# An antibody Fv at the surface of a Paenibacillus acetyltransferase

The target, from a Paenibacillus GNAT-family acetyltransferase: MQKLLFTKGYRDHDKLRASFFELAANTFGIHFEEWYQQGCWGEGYVPFSYVDGDQVVANVSVNLLELIIHGEKYKAIQIGTVMTHPDYR

The starting Fv: VH: EVQLVESGGGLIQPGGSLRLSCSASEFTISGNYMTWVRQAPGKGLEWVSIIRHGRNAKYADSVKGRFSISRDDSRNTLYLQMNSLRAEDTAVYYCARLNSIYGSSSSDEGLDIWGQGTMVTVSS VL: QSALTQPPSASGSPGQSVTISCTGTRSDMGYGYFISWYQQHPGKAPKLIISENSKRPSGVPARFSGSKSGNRASLTVSGLQTEDEADYYCSSFSYFFLKEVFGTGTKVTVL

The two are predicted to dock like this:
């Protein structure tokens, strides 16, 4: 079995980003390309992935949030985009 | 020079088998996606198969179950085993490297190295 | 088997420009895909001339340019020369399926 590489935060890596988009489209039917083109992939959205070459094969993303409750700031994490390529399950 | 050289083509009857070889020089096939692409006489390019490591081989629907792609990294050689050959398999067969090395920002993605091709003719 | 759609032929006189279209479905060439272009002279193997929608590999003349918008890509050959007479193929690669989809091919004739 080839070693999978663990990687994160590859917003500006064109090949990994393309692979991430394909995995999401084929897993959820969600097309993140327009979301990315509109600048919605900000610094608070961080994918954590296993990769096989340039292919993203498993992912868990976090959204880093700041909540304001009664004037007090709280840090929160939203977990999403949980997916695994069928050939790697 | 960076080079791929195919061999093993020839004339074969329908139902027969051939094994194509593709030898690489001046680069190693280890770690690369390696591809077979064919072109029937007077026709366009048709993707056939791809492999990077043994368990992730993929095939076009037209050849699935009949063709098997493999590689021998110690011999720096790519293979295509073709079984149950049909007349529609007649084509020039090219091997090619898909340049998609992880982490390289200067690489040009695509089939950047091609062999000269080897002709397979399936005829009675 | 799916293929990307190209016009079967295009022509121009020396010094003119020729533009070749390449269209496909969202599943074959949507925003997450990179389009490559290959030039093939008779009896020769194809040669990569455009990578990643618009990037020219080293040694490819600047008169070759590519673009992609949505499900449509274009190759433009400006300042057409006689050696540009060849067949041209677009292609896309899916990281999810690990497959290449070639276009139907365009024969460019220099008049």
């Amino acid at each position: 079995m080839q070693k999978l590489l663990f990687t994160k935060g590859y917003r500006d890596h064109d090949k990994l980003r393309a692979s991430f988009f394909e995995l999401a489209a084929n897993t959820f039917g969600i097309h993140f390309e327009e979301w990315y083109q509109q600048g919605c992939w900000g610094e608070g959205y961080v994918p954590f992935s296993y990769v096989d070459g340039d292919q993203v094969v498993a992912n868990v993303s976090v959204n880093l949030l700041e909540l304001i409750i009664h004037g007090e700031k709280y840090k929160a994490i939203q977990i999403g985009t949980v997916m695994t390529h069928p050939d790697y399950r | 020079e960076v080079q791929l050289v195919e061999s093993g083509g020839g004339l074969i009857q329908p139902g027969g088998s051939l094994r194509l070889s593709c030898s690489a020089s001046e680069f190693t096939i280890s770690g690369n996606y390696m591809t077979w692409v064919r072109q029937a006489p007077g026709k366009g390019l048709e993707w056939v198969s791809i492999i990077r490591h043994g368990r992730n081989a993929k095939y076009a629907d037209s050849v699935k179950g009949r063709f098997s792609i493999s590689r021998d990294d110690s011999r720096n050689t790519l293979y295509l085993q073709m079984n149950s050959l049909r007349a529609e398999d007649t084509a020039v067969y090219y091997c090619a490297r898909l340049n998609s090395i992880y982490g390289s920002s200067s690489s040009d993605e695509g089939l950047d190295i091609w062999g000269q091709g080897t002709m397979v003719t399936v005829s009675s | 088997q799916s293929a990307l759609t190209q016009p079967p032929s295009a022509s121009g006189s020396p010094g003119q420009s020729v533009t070749i279209s390449c269209t496909g479905t969202r599943s074959d060439m949507g925003y997450g895909y990179f389009i490559s272009w290959y030039q093939q002279h008779p009896g020769k193997a194809p040669k990569l001339i455009i990578s990643e929608n618009s990037k020219r590999p080293s040694g490819v003349p600047a008169r070759f340019s590519g673009s992609k918008s949505g499900n449509r890509a274009s190759l433009t050959v400006s300042g057409l020369q006689t050696e540009d007479e060849a067949d041209y193929y677009c292609s896309s690669f899916s990281y999810f399926f690990l497959k290449e989809v070639f276009g139907t091919g365009t024969k460019v004739t220099v008049l």

Binder residues carry HC (heavy chain) or LC (light chain), and all others belong to the target. Numbering runs sequentially along each chain, following no antibody scheme. Every structure and outcome here is a model's prediction, not an experimental result.

The target site joins a helical face around Lys15 and Glu22, an acidic turn from Asp52 to Gln55, and a loop from His85 to Tyr88. At the start, the heavy chain mainly meets the turn and the light chain mainly meets the helices. Each candidate is built from, and compared with, the best design so far, called the parent sequence.

## The CDR-L3 tip and CDR-H2

With LC Ser94→Ala + LC Phe96→Arg, affinity for the target is expected to decrease. In the parent sequence, LC Ser94 hydrogen-bonds to Glu22, while LC Phe96 lies against Glu22, Leu23, Asn26, His85 and Pro86. The candidate cannot be placed reliably on the target. Losing the hydroxyl could be costly, as could putting a charge beside Leu23 and Pro86, but the two effects cannot be separated.

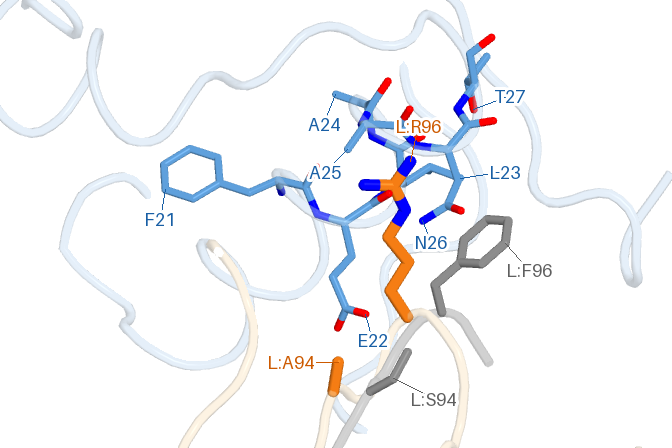
LC Ser94→Ala + LC Phe96→Arg overlaid on the earlier pose, with old side chains gray, new ones orange, and target residues including Glu22, Leu23 and Asn26 blue. Only one of the repeated predictions is pictured each time, with dashes for its possible hydrogen bonds; the text goes by what most predictions agree on, which may be fewer bonds.

For HC Arg55→Lys + HC Gly103→Ile, predicted binding goes down. HC Arg55 only grazes Asp87, and HC Gly103 grazes His13 and Asp54. No dependable arrangement emerges for the candidate. Lysine preserves the charge, whereas isoleucine adds bulk and restricts the backbone, but such faint contacts do not reveal which edit matters.

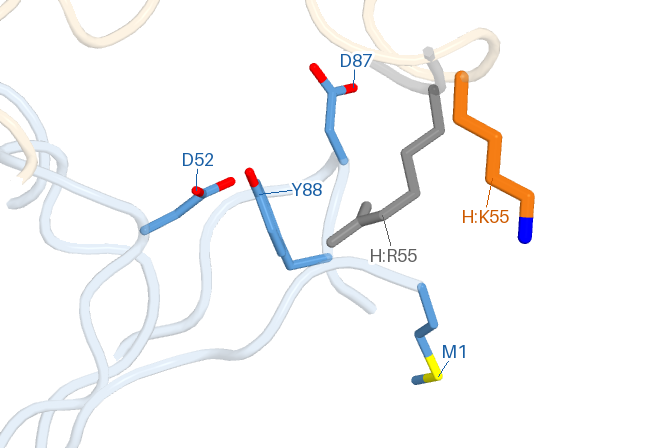
HC Arg55→Lys near target Asp52, Asp87 and Tyr88.

Carrying LC Phe97→Ile, the modelled complex appears less stable than that of the parent sequence. The original ring rests against Asn26, and the candidate's placement is uncertain. Both side chains are hydrophobic, so shape may be the issue: a flat ring can lie along an amide in a way that branched isoleucine cannot. The starting design remains the parent sequence.

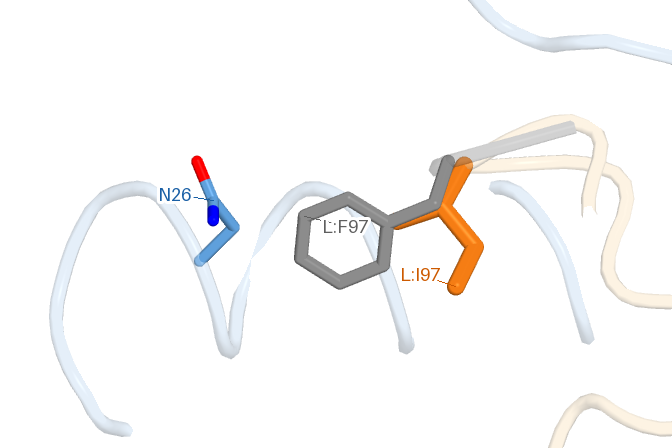
LC Phe97→Ile beside target Asn26.

The HC Arg52→Tyr + LC Phe96→Tyr candidate is set against the parent sequence, and its predicted binding is superior. HC position 52 trades a salt bridge and hydrogen bond with Asp52 for packing against Gly53, whose lack of a side chain lets a ring approach closely. LC Tyr96 keeps the old ring's neighbours and its backbone bond to His85, and adds a backbone bond to Glu22. HC Tyr33 also settles against Asp54 and hydrogen-bonds to its backbone. Either edit could account for the gain, and both are carried forward.

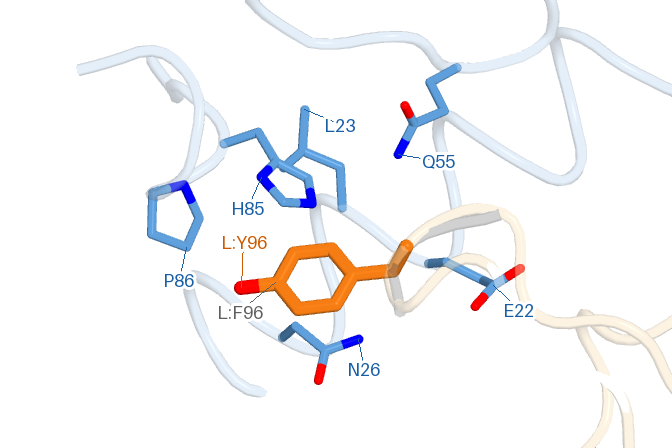
LC Phe96→Tyr among target Glu22, Leu23, Asn26, His85 and Pro86.

## CDR-L1, CDR-H3 and their neighbouring loops

The computed consequence of LC Met29→Phe for complex formation is a gain. Neither side chain keeps a lasting contact with the target, but nearby LC Tyr33 now reaches Phe21. The effect is presumably indirect, with the rigid ring perhaps supporting CDR-L1 better than flexible methionine does. The edit joins the parent sequence.

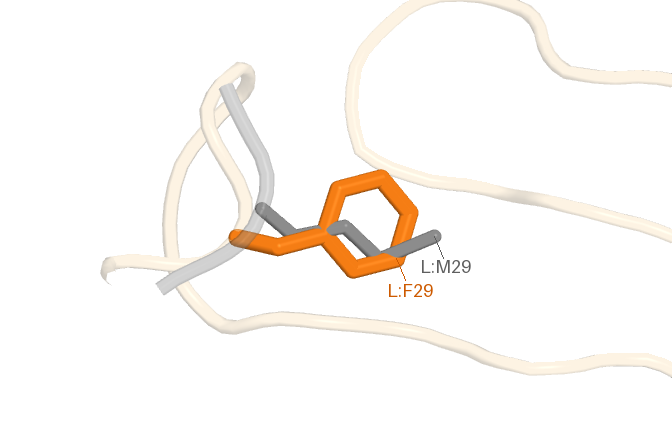
LC Met29→Phe, with no target residue near enough to show.

In this binder, HC Tyr102→Leu reduces predicted binding. The tyrosine lies against Leu5 and Gly53, whereas leucine only skims Gly53 and Asp54. Across the interface, LC Tyr33 loses Phe21. Leucine does not reproduce the ring's packing despite being hydrophobic, although that alone may not explain the decline.

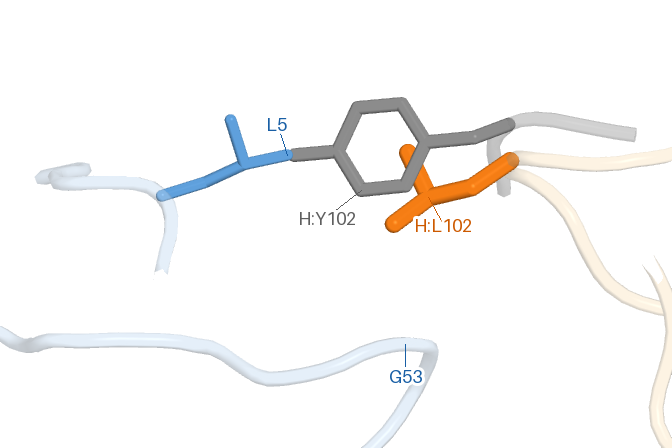
HC Tyr102→Leu beside target Leu5 and Gly53.

With HC Asp108→Pro + LC Tyr96→Phe, affinity is expected to decrease sharply. HC Asp108 has no stable target partner, and proline merely brushes Lys15. LC Phe96 retains the tyrosine's contacts and adds a backbone bond to Gln55, while LC Tyr95 loses Ala18. These modest shifts do not explain so large a drop. Proline may distort CDR-H3, or the missing hydroxyl may matter in a way the contacts do not show.

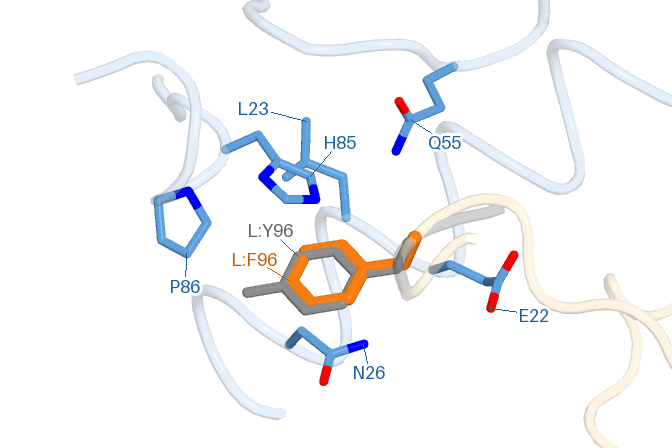
LC Tyr96→Phe among target Glu22, Leu23, Asn26, Gln55 and His85.

For HC Tyr52→Phe + LC Tyr96→Ala, predicted binding goes down steeply. HC Phe52 still covers Gly53. LC Ala96 touches Ser19 and Glu22 and makes backbone bonds to Gln55 and His85, but gives up the packing against Leu23, Asn26, His85 and Pro86. HC Tyr33 and LC Tyr95 also lose packing. New hydrogen bonds, from HC Asn56 to Asp52 and from HC Ser100 to Lys15, do not compensate. The space vacated by the LC ring is a plausible cause, though the edits are not tested apart.

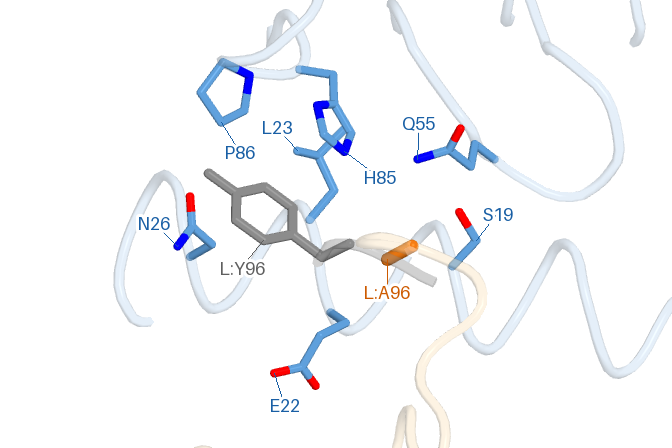
LC Tyr96→Ala among target Ser19, Glu22, Leu23, His85 and Pro86.

Carrying HC Tyr102→Thr, the modelled complex appears about as stable as that of the parent sequence, which keeps its tyrosine. Threonine gives up the packing against Leu5 and Gly53 for glancing contact with His13, Gly53 and Asp54, and LC Tyr33 again loses Phe21. Leucine suffers much the same losses yet fares worse, so the contacts do not explain the difference. A ring seems dispensable here, and a small polar side chain may tolerate loose packing better than an aliphatic one.

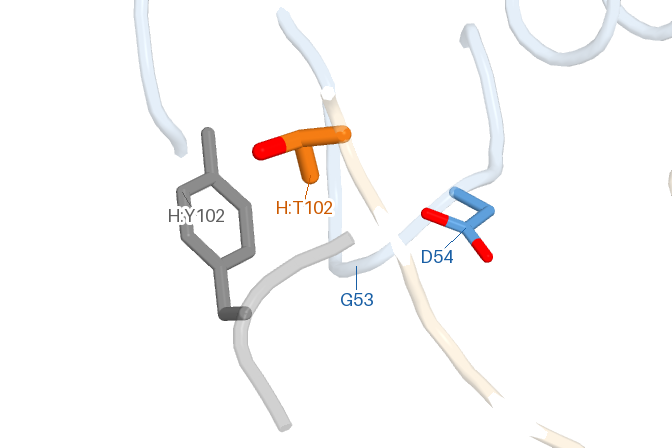
HC Tyr102→Thr near target Gly53 and Asp54, with the old binder overlaid on the new pose.

The HC Tyr52→Ser + HC Asn99→Tyr candidate is set against the parent sequence, and its predicted binding is far inferior. Before the edits, HC Tyr52 covers Gly53 and HC Asn99 makes a backbone hydrogen bond to Lys15. Afterwards, the Fv has no convincing position on the target. Serine may be too small to replace the ring, and the new tyrosine may crowd CDR-H3.

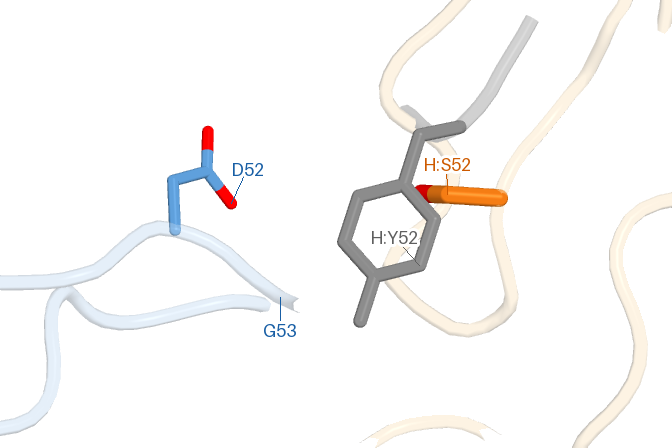
HC Tyr52→Ser beside target Asp52 and Gly53.

## The light chain along the Glu22 helix

The computed consequence of LC Phe93→Leu + LC Tyr96→Phe for complex formation is a large loss. LC Phe93 only grazes Glu22, while LC Tyr96 spans the helix and the His85 loop. The new complex is too uncertain to read. Phenylalanine fits at LC position 96 in earlier models, which raises the possibility that LC Phe93 braces CDR-L3, but either edit may contribute.

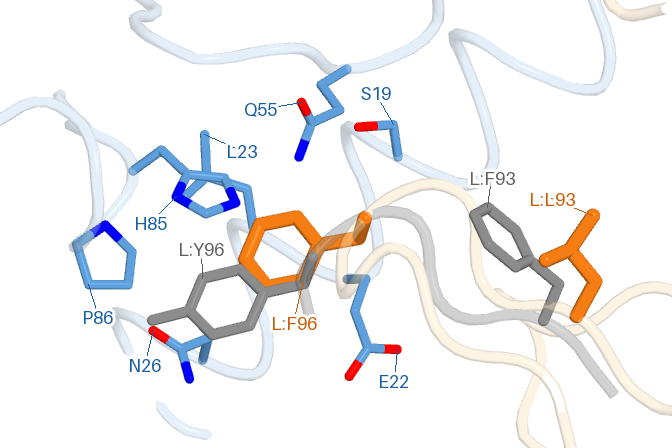
LC Phe93→Leu + LC Tyr96→Phe near target Ser19, Glu22, Asn26 and His85.

In this binder, LC Phe34→Tyr + LC Phe93→Ile greatly reduces predicted binding. LC Phe34 originally rests against Asp14, LC Phe93 skims Glu22, and the candidate yields no trustworthy contacts for comparison. The added hydroxyl may fit poorly near Asp14. A structural role for the LC Phe93 ring would also suit both replacements tried there, although neither comes alone.

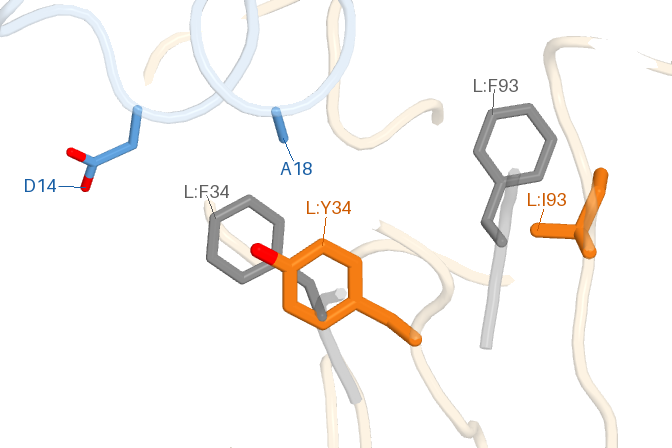
LC Phe34→Tyr + LC Phe93→Ile near target Asp14 and Ala18.

With LC Gly32→Ile + LC Ser94→Leu, affinity is expected to increase. LC Ile32 loses the glycine's faint contact with Glu22, and LC Leu94 only brushes that residue where serine makes a hydrogen bond. LC Tyr95 also leaves Lys15. The new packing is in the heavy chain, where HC Ile101 meets Lys15 and Leu16, and HC Tyr33 meets Gly53. The added bulk may reshape the light-chain loops and seat the whole Fv differently. Both edits enter the parent sequence, with their separate shares unknown.

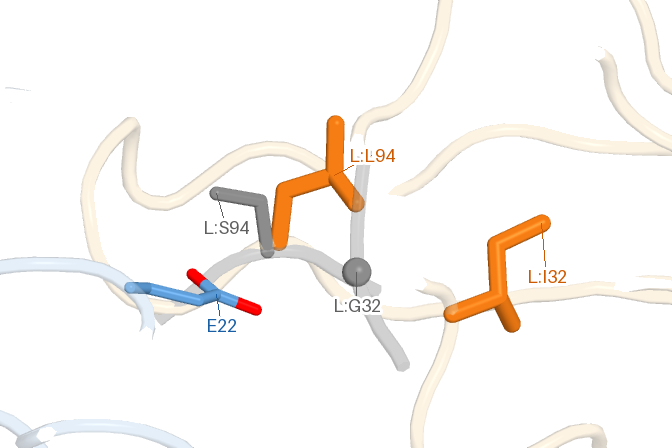
LC Gly32→Ile + LC Ser94→Leu near target Glu22.

For LC Tyr95→Val + LC Leu98→Met, predicted binding goes down markedly. LC Tyr95 bridges helix and turn by lying against Ala18, Ser19, Glu22 and Asp54. Valine keeps the backbone bonds to Glu22 and Gln55 but packs only against Gln55, a contact that LC position 98 loses on becoming methionine. HC Tyr33 also lets go of Gly53 and Asp54, and new contacts with His13 and Ala18 do not make up the deficit. Backbone bonds seem insufficient without side chains filling the space around them.

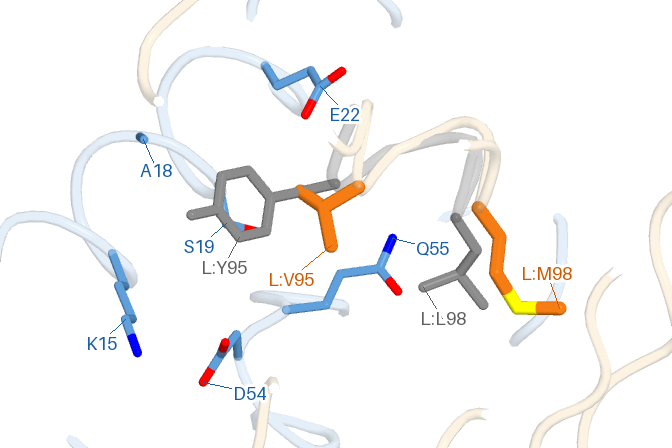
LC Tyr95→Val + LC Leu98→Met among target Ala18, Ser19, Glu22, Asp54 and Gln55.

## The Asp54 turn and the helical face

Carrying HC Ser100→Lys + LC Tyr31→Asn, the modelled complex appears much less stable than that of the parent sequence. Lysine lies against Asp54, which serine only grazes, but forms no salt bridge despite the opposite charges. LC Asn31 exchanges the ring's packing against Glu33 for a hydrogen bond to Asn26. HC Gly103 gains a backbone bond to His13, but HC Ile101 loses Lys15 and Leu16, and HC Tyr33 loses Gly53. That lost packing plausibly outweighs the new polar contacts.

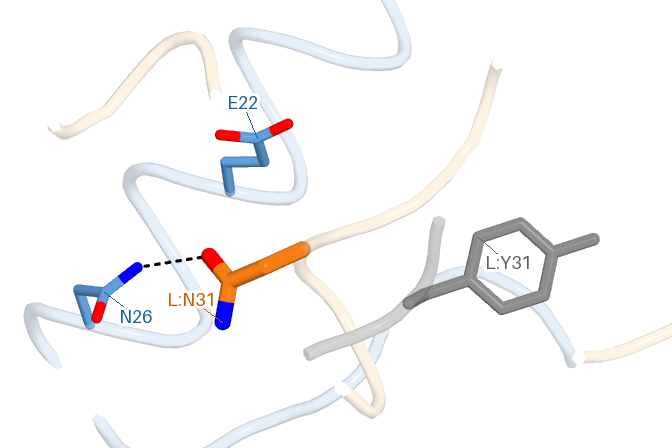
LC Tyr31→Asn near target Glu22 and Asn26, with the old binder overlaid on the new pose.

The HC Tyr33→Val candidate is set against the parent sequence, and its predicted binding is far inferior. Tyrosine covers Gly53 and Asp54 and hydrogen-bonds to the Asp54 backbone. Valine, shorter and without a hydroxyl, holds no lasting contact. The Fv shifts, pulling HC Tyr52 off Gly53 and HC His53 off Gln2 and Asp52. Because this edit comes alone, it suggests that HC Tyr33 anchors its neighbours on the turn.

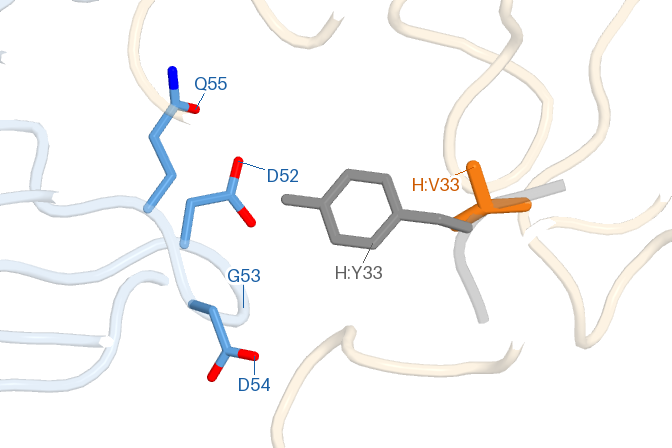
HC Tyr33→Val beside target Asp52, Gly53, Asp54 and Gln55.

The computed consequence of HC Tyr52→Phe + LC Tyr33→Phe for complex formation is a heavy loss. In the parent sequence, HC Tyr52 covers Gly53, and LC Tyr33 sits among Ala18, Phe21, Glu22 and Glu33. Only the hydroxyls are removed, yet the candidate finds no reliable orientation. They may suit these acidic surroundings, but neither shows a hydrogen bond to the target in the parent sequence, so the contacts leave the result unexplained.

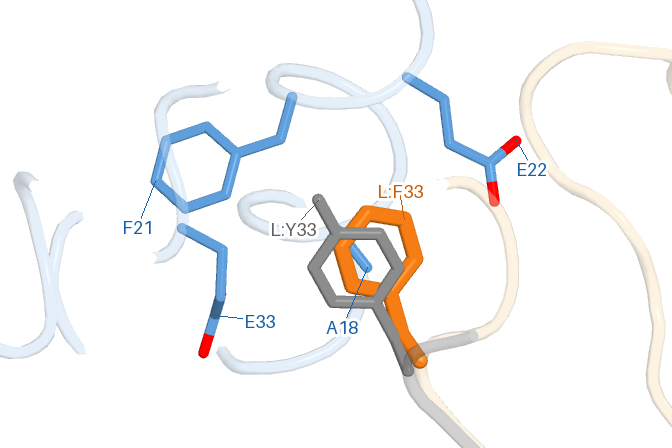
LC Tyr33→Phe overlaid on the earlier pose, with target Ala18, Phe21, Glu22 and Glu33.

In this binder, HC Glu109→Arg + LC Tyr96→Ser strongly reduces predicted binding. HC Glu109 lies against Lys15 but also near the like-charged Asp54, so arginine might simply exchange one repulsion for another. Serine removes the ring that reaches from Leu23 and Asn26 to His85 and Pro86. With no well-defined complex, both explanations remain open.

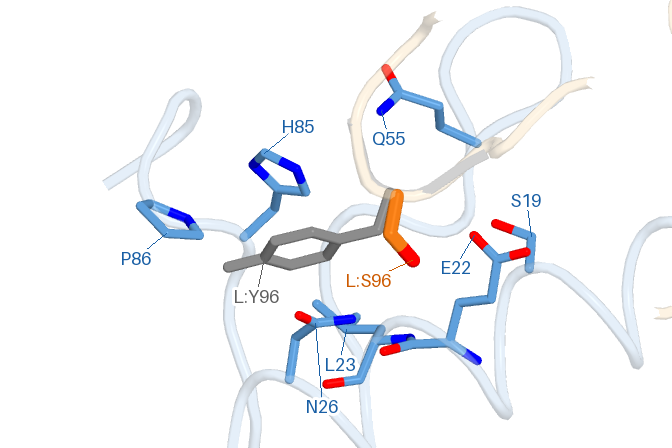
LC Tyr96→Ser overlaid on the earlier pose, with target Glu22, Leu23, Asn26, His85 and Pro86.

## The whole interface

The best design overall carries HC Arg52→Tyr + LC Met29→Phe + LC Gly32→Ile + LC Ser94→Leu + LC Phe96→Tyr. It is predicted to bind far better than the starting Fv, with moderate confidence in the modelled interface.

Its sequence: VH: EVQLVESGGGLIQPGGSLRLSCSASEFTISGNYMTWVRQAPGKGLEWVSIIYHGRNAKYADSVKGRFSISRDDSRNTLYLQMNSLRAEDTAVYYCARLNSIYGSSSSDEGLDIWGQGTMVTVSS VL: QSALTQPPSASGSPGQSVTISCTGTRSDFGYIYFISWYQQHPGKAPKLIISENSKRPSGVPARFSGSKSGNRASLTVSGLQTEDEADYYCSSFLYYFLKEVFGTGTKVTVL

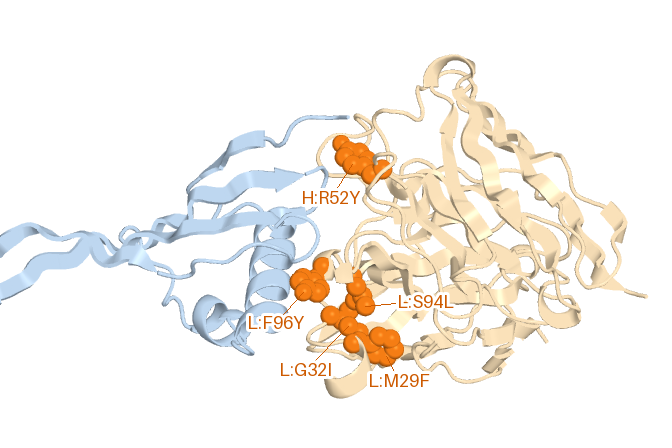
The final complex, with the target pale blue, the binder pale orange, and side chains that differ from the start as orange spheres.

The predictions favor aromatic side chains, especially tyrosine, across this acidic site. The clearest case is HC Tyr33, which offers both a ring and a hydrogen bond to the Gly53–Asp54 turn, flanked by HC Tyr52 and HC His53. LC Tyr95 links that turn to the helix, LC Tyr96 links the helix to the His85 loop, and LC Tyr33 covers the helical face, though the evidence for these comes from paired edits. HC Ile101 adds hydrophobic packing against Leu16, and salt bridges join HC Lys58 to Asp87, LC Arg26 to Glu34, and LC Glu52 to Lys15.

The predictions also favor phenylalanine at LC positions 29 and 97, and larger hydrophobic side chains at LC positions 32 and 94 taken together. HC position 102 accepts tyrosine or threonine better than leucine. They disfavor shrinking HC Tyr33, as well as the combinations that shrink the other central tyrosines, strip their hydroxyls, replace LC Phe93, or bring proline or positive charge into CDR-H3. In these models, a new hydrogen bond is a poor trade for well-seated packing.